A binder for this site on a bacterial PIN domain protein faced a mixed chemical problem: leucine, alanine and proline side chains offered surface to bury, while nearby charged groups needed either water or a polar partner.

Target: MNVYPDTSFLVSLYALDANSPQAARKMRDPHAVFLLSDLAELELMNALQQRLFRKELKAVEIQASQTAFKEDLQAGVFQRRPVGTGVLYGRALQLSRKWTATLGTRTLDILHVAFALELRADMFFTFDRQQSKLAHAEGLKVF

Starting minibinder, 64 residues: MKEVLEKMSNEDLKFFGKYNERILRSIYESGDKELSPKYKEFLKEVKKDSDLFSPDFLDLVEKF

The predicted pose of the binder on its target:
Amino acid sequence: MNVYPDTSFLVSLYALDANSPQAARKMRDPHAVFLLSDLAELELMNALQQRLFRKELKAVEIQASQTAFKEDLQAGVFQRRPVGTGVLYGRALQLSRKWTATLGTRTLDILHVAFALELRADMFFTFDRQQSKLAHAEGLKVF
Amino acid sequence: MKEVLEKMSNEDLKFFGKYNERILRSIYESGDKELSPKYKEFLKEVKKDSDLFSPDFLDLVEKF
């Protein structure tokens, strides 16, 4: 079972918030293969810096979160698979044409779903309601 | 957070604790014991429900 976690899910997993227990629980599934896109990694790292900018977390706490993520990458917790830029943006343009006028989806929401589809995800893990609408509309099983 | 924790199985809680243990251990080993309000509140909740967490995790929590 291929699972695509978006940025909101990854942030809850590595930076403590109200959704962290549910994120940790979902990572325990022994049948899940967790996919990682370059976009989700970038957004996770940037979200941690935003927490520091807003003074919600301290620098040492951000560094600890970054270290935990790096350890998970080294341990093979996430699978990276290449997606060609042309293929990704071609899919993203199709999704935009199909859904944005009715769902109001944001560009990054579109890119996450385009990645999920091209990586052949079966499930899409997110705590973001707008993201969830697009993933659901494209037939992904949403958590 | 409390409502979600109360609905989790003991095994889910142990896994959640292990996931956060390495983050807290990394913070502790950095030498900075002063936590942000978010982490202070989390540790307060862990201590209130200490029966749900492993002894190793609780030992670490007590160091803060």

The binder laid its second helix across the site, flanked by its first helix, a loop and its third helix. All structures and binding effects described here, however credible, were computed rather than measured. Residues belong to the binder unless marked as the target's.

In round 1, M1T/R22I was predicted to impair binding severely. Met1 had rested on target Leu16, Ala18 and Pro21, and Arg22 had formed salt bridges with target Glu71 and Asp72. No reliable pose emerged, possibly because isoleucine could not pair with those carboxylates. The starting sequence remained the working design.

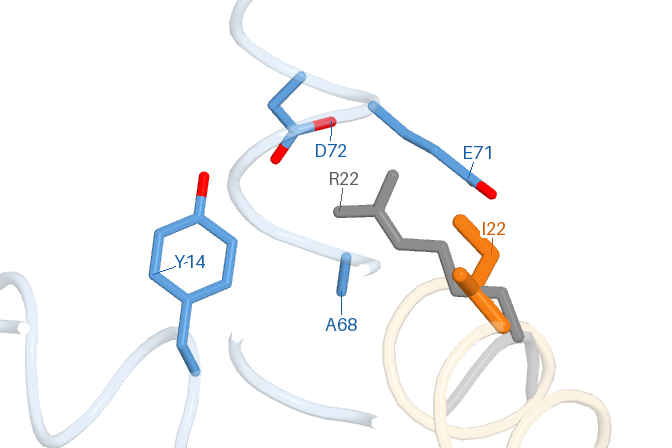
R22I is shown with the old side chain gray, the new one orange, and target Tyr14, Ala68, Glu71 and Asp72 blue. Throughout, dashed lines are the polar contacts of just the one model drawn; the text follows the consensus of the predictions, so the two can differ.

Round 2 tried D32M/L35R/S36T, which greatly impaired modelled binding. In this loop, Asp32 had paired with target Lys58, Ser36 had hydrogen-bonded to target Glu61, and Leu35 had grazed both. Methionine removed a complementary charge and arginine brought a positive one near the lysine, but without a dependable pose the cause remained uncertain.

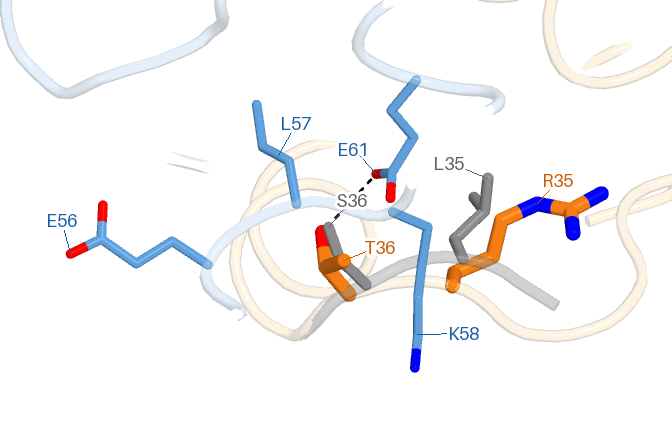
S36T and L35R appear beside target Leu57, Lys58 and Glu61.

Y19L/N20P, in round 3, left predicted binding essentially unchanged and was not kept. Leu19 lost tyrosine's hydrogen bond to target Asp72 but lay against target Leu13 and Tyr14. Pro20 and Ile23 settled onto target Leu16 as Met1 and Lys38 left it, so gains may have offset losses.

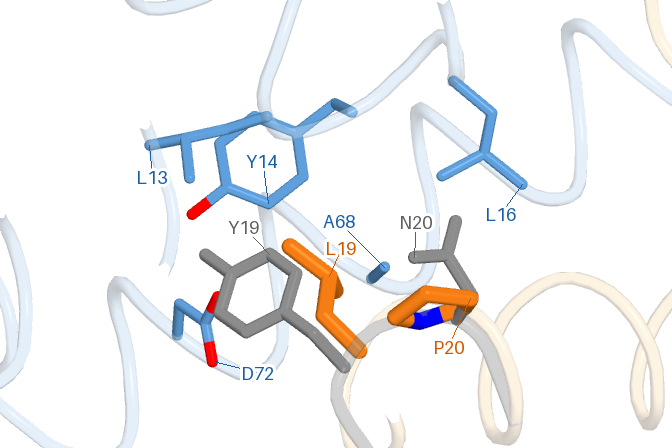
Y19L and N20P are drawn with target Leu13, Tyr14, Leu16 and Asp72.

Round 4 introduced F16N/D32E, which improved predicted binding and became the working design. Phe16 had covered target Ser20, Pro21 and Ala24, whereas Asn16 only skimmed that area. Meanwhile, Tyr19 gained contact with target Ala24 and Met27, and Asn20 with target Leu16. Glu32 preserved the salt bridge to target Lys58. Either its longer reach or the repacking along the second helix could have helped.

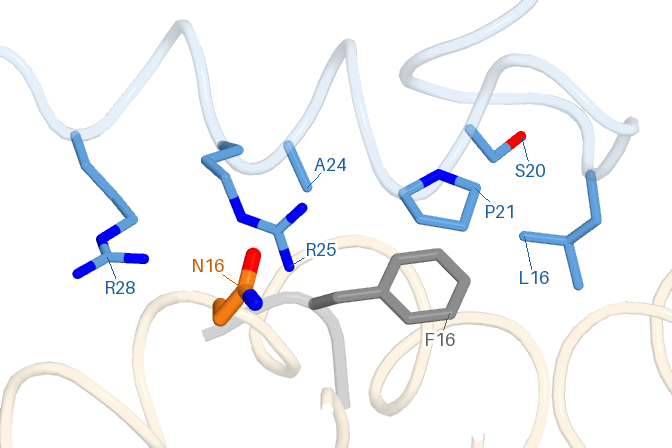
F16N is shown near target Ser20, Pro21, Ala24 and Arg25.

With N16L/S36M/F42I in round 5, computed binding was sharply impaired, and the binder could not be placed reliably. Methionine lacked the hydroxyl that Ser36 had offered target Glu61, and isoleucine may have fitted poorly where Phe42 had spanned target Leu16, Asp17 and Pro21. The effect of Leu16 could not be separated.

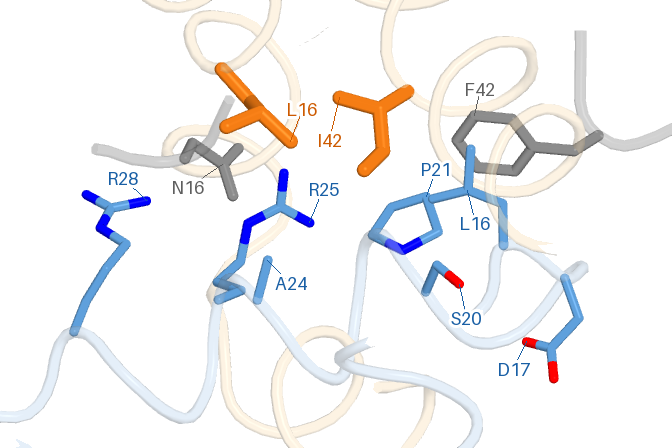
N16L and F42I, overlaid on the earlier pose, appear with target Leu16, Asp17, Pro21 and Ala24.

Round 6, N20I/I27Y, was predicted to impair binding heavily. Asn20 had lain against target Leu16 and Ser20, and Ile27 against target Glu61 and Ala64. A branched side chain or a large ring might have crowded this helix face, though no trustworthy pose was available to show it.

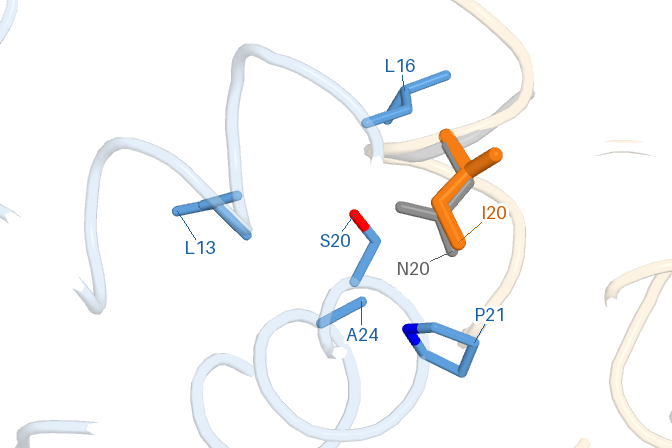
N20I is drawn among target Leu13, Leu16, Ser20 and Pro21.

In round 7, M1F/M8I made little difference to expected binding and was set aside. Phe1, like the methionine in the working design, found no lasting partner. Ile8 reached target Pro21, while Asp12 and Phe15 gained contact with target Arg25 and Ala24, respectively, without evident benefit.

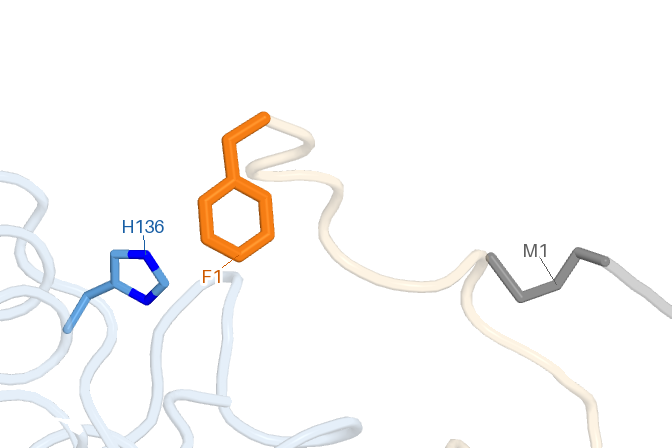
M1F appears with target His136, the old binder overlaid on the new pose.

The mutations of round 8, N16D/I23V/E34Y, impaired predicted binding. Valine, one carbon smaller than Ile23, kept contact with target Leu16 but lost target Tyr14, a plausible cost. Asp16 merely brushed target Arg25 and Arg28. Tyr34 retained the hydrogen bond to target Lys58, which ran through the binder's backbone.

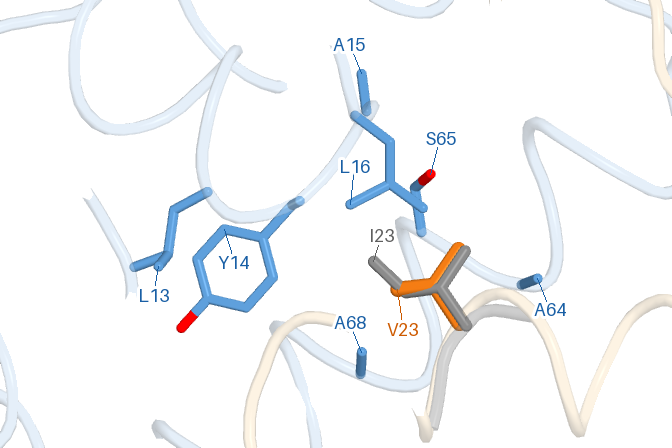
I23V is shown with target Tyr14, Leu16, Ala64 and Ala68.

Round 9 brought F15H/E32Y/L35M, and modelled binding was greatly impaired. Phe15 had leaned on target Met27 and Arg28, but the more polar histidine held no stable contact. Tyr32 still touched target Lys58 and Val60 but could not form the salt bridge, and Met35 stayed peripheral. Lost packing and charge pairing were both likely contributors, along with lost hydrogen bonds from Glu34 and Tyr39.

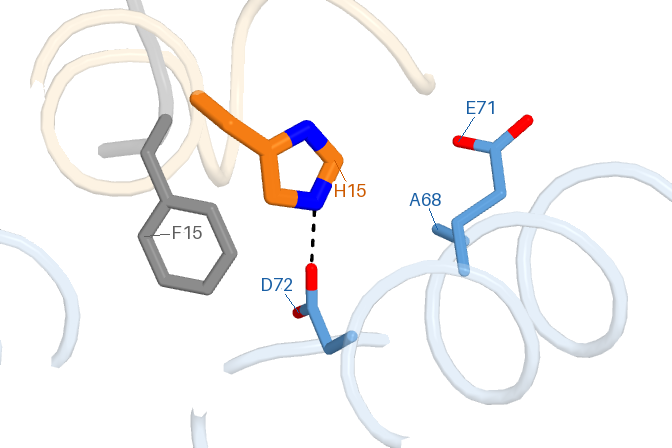
F15H appears with target Ala68, Glu71 and Asp72, the old binder overlaid on the new pose.

R22T/Y39L/F42I followed in round 10 and was expected to impair binding severely. No credible complex formed. Threonine could not replace the salt bridges of Arg22, and the third helix lost both rings that had covered target Leu16. Leucine also lacked the hydroxyl with which Tyr39 could bond to that residue's backbone.

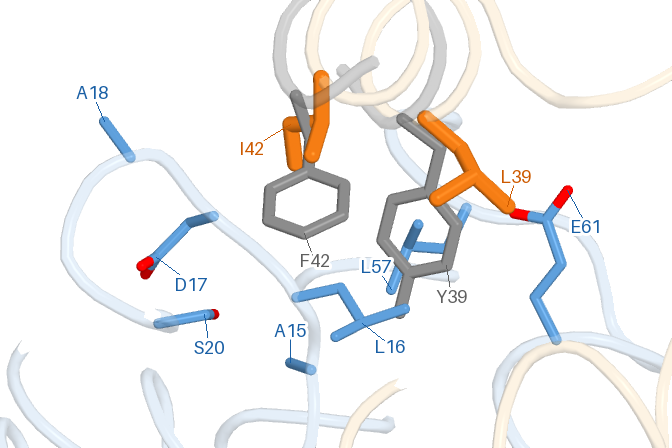
Y39L and F42I are drawn beside target Leu16, Asp17, Leu57 and Glu61.

For S30E/E34N/L35Q, in round 11, the prediction was strongly impaired binding, with no settled pose. Ser30 and Leu35 had made only glancing contacts, and Glu34 had bonded through its backbone, so the old contacts explained little. Glu30 may have been repelled by target Glu61, or Leu35 may have supported the loop's shape.

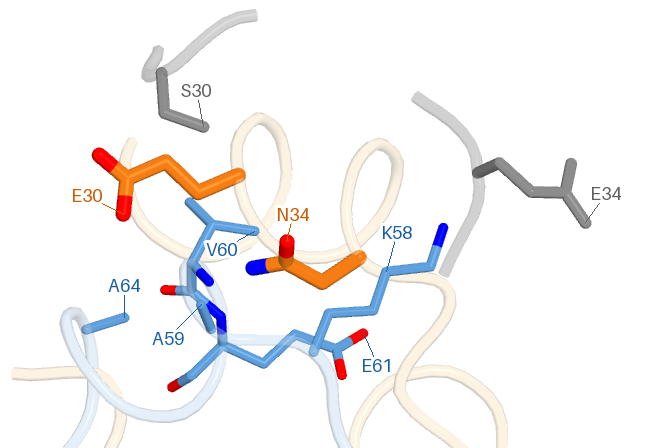
S30E and E34N, overlaid on the earlier pose, appear near target Lys58, Val60 and Glu61.

Round 12 combined S30T/S36E/L52F, which badly impaired computed binding and left the pose uncertain. Ser30 had scarcely reached the target, and Leu52 had no persistent contact. Ser36, however, had nestled against target Leu57 and bonded to target Glu61, so glutamate there probably put bulk and like charge where a small hydrogen-bond donor had fitted.

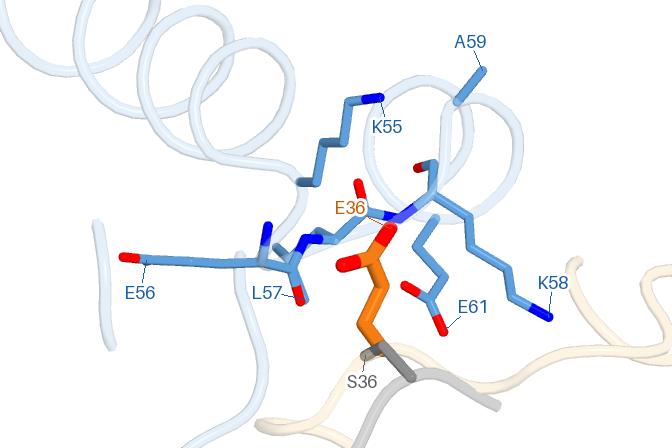
S36E, overlaid on the earlier pose, is shown with target Leu57, Lys58 and Glu61.

In round 13, F15V/L24K/Y39W was predicted to impair binding drastically. Valine shortened the side chain that had reached target Met27, lysine put charge where Leu24 had met target Leu16, and tryptophan enlarged the ring lying against target Leu16, Leu57 and Glu61. Any of these might explain why no convincing pose was found.

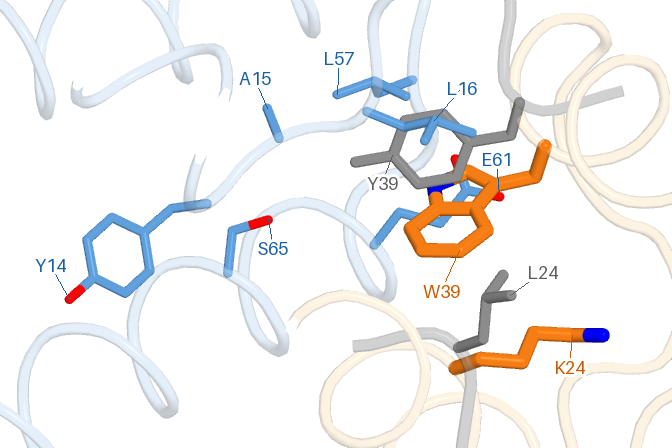
Y39W and L24K appear with target Tyr14, Leu16, Leu57 and Glu61.

Round 14 tested F15Y/R22K/L24Y, which greatly impaired predicted binding. Tyr15 exchanged phenylalanine's packing for a backbone hydrogen bond to target Arg28, and Tyr24 hardly reached target Leu16. Lys22 paired with target Asp72 but lost target Glu71 and Ala68, suggesting that charge alone could not reproduce the reach of arginine's broad guanidinium group.

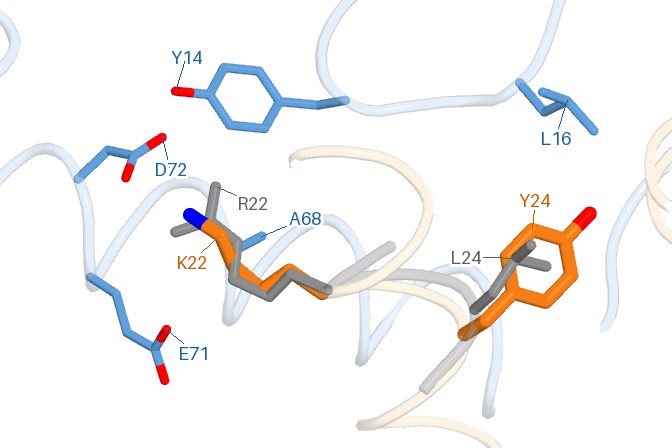
R22K and L24Y are drawn with target Leu16, Ala68, Glu71 and Asp72.

N16F/N20Q/S30A, in round 15, was predicted to improve binding and became the working design. Phe16 again covered target Ser20, Pro21 and Ala24, and Met8, Asp12 and Phe15 gained contacts on the same target helix, although Tyr19 and Ile23 lost some. Gln20 and Ala30 touched the target only lightly. Burial of the ring may have helped, but its removal had also accompanied an improvement, so it could not take sole credit.

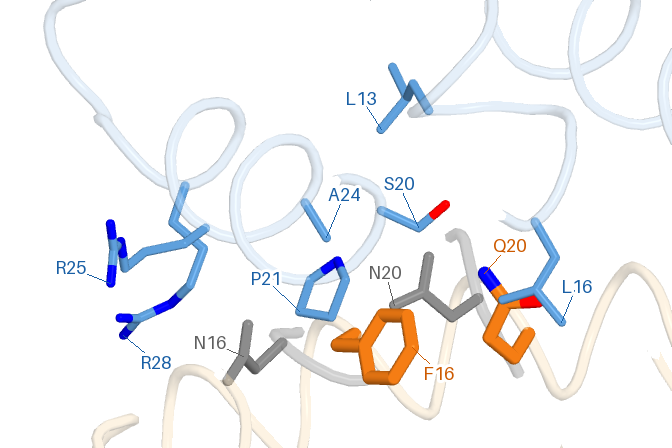
N16F and N20Q are shown beside target Leu16, Ser20, Pro21 and Ala24.

In round 16, F42L/L58V left modelled binding about the same and was not carried forward. Leu42 met target Leu16 as phenylalanine had, suggesting that this contact needed no aromatic ring. Position 58 made no lasting contact with either side chain.

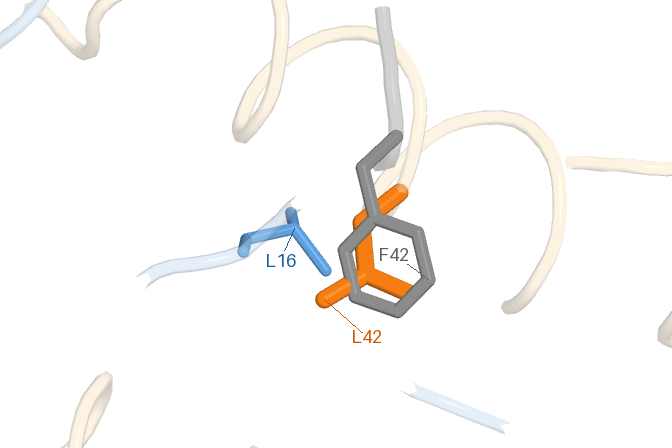
F42L appears next to target Leu16.

The best design overall came from round 15. It differed from the start by N20Q/S30A/D32E and was predicted to bind far better, with a confidently modelled interface. Its contacts closely resembled the original ones and did not readily explain the size of the gain.

Final design: MKEVLEKMSNEDLKFFGKYQERILRSIYEAGEKELSPKYKEFLKEVKKDSDLFSPDFLDLVEKF

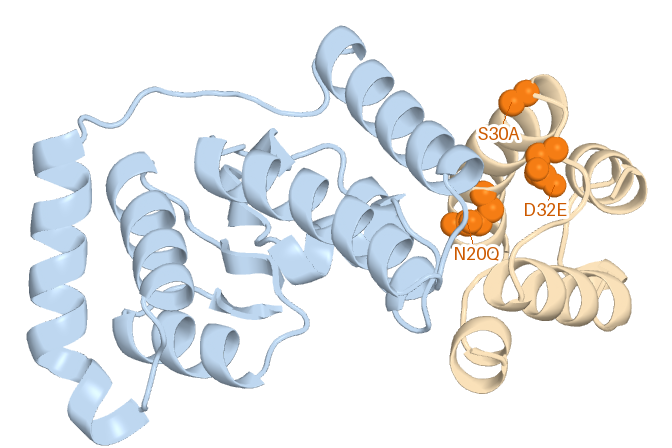
The final complex shows the target in pale blue and the binder in pale orange, with side chains that differ from the start as orange spheres.

The predictions favored a nonpolar second-helix face edged by complementary charges, although mutations always came in groups and single-position preferences remained inferences. Phe15 and Phe16 covered the target helix around Ala24, and Tyr19, Ile23 and Ile27 extended the packing, with leucine apparently tolerated at 19. Arginine at 22 bridged target Glu71 and Asp72, Asp12 paired with target Arg28, and a carboxylate at 32 met target Lys58. Small, polar Ser36 suited target Glu61, while Tyr39 and either phenylalanine or leucine at 42 covered target Leu16. The predictions disfavored designs that lost salt bridges at 22 or 32, enlarged Ser36, trimmed Ile23, or replaced Phe15, Leu24, Leu35 or Tyr39.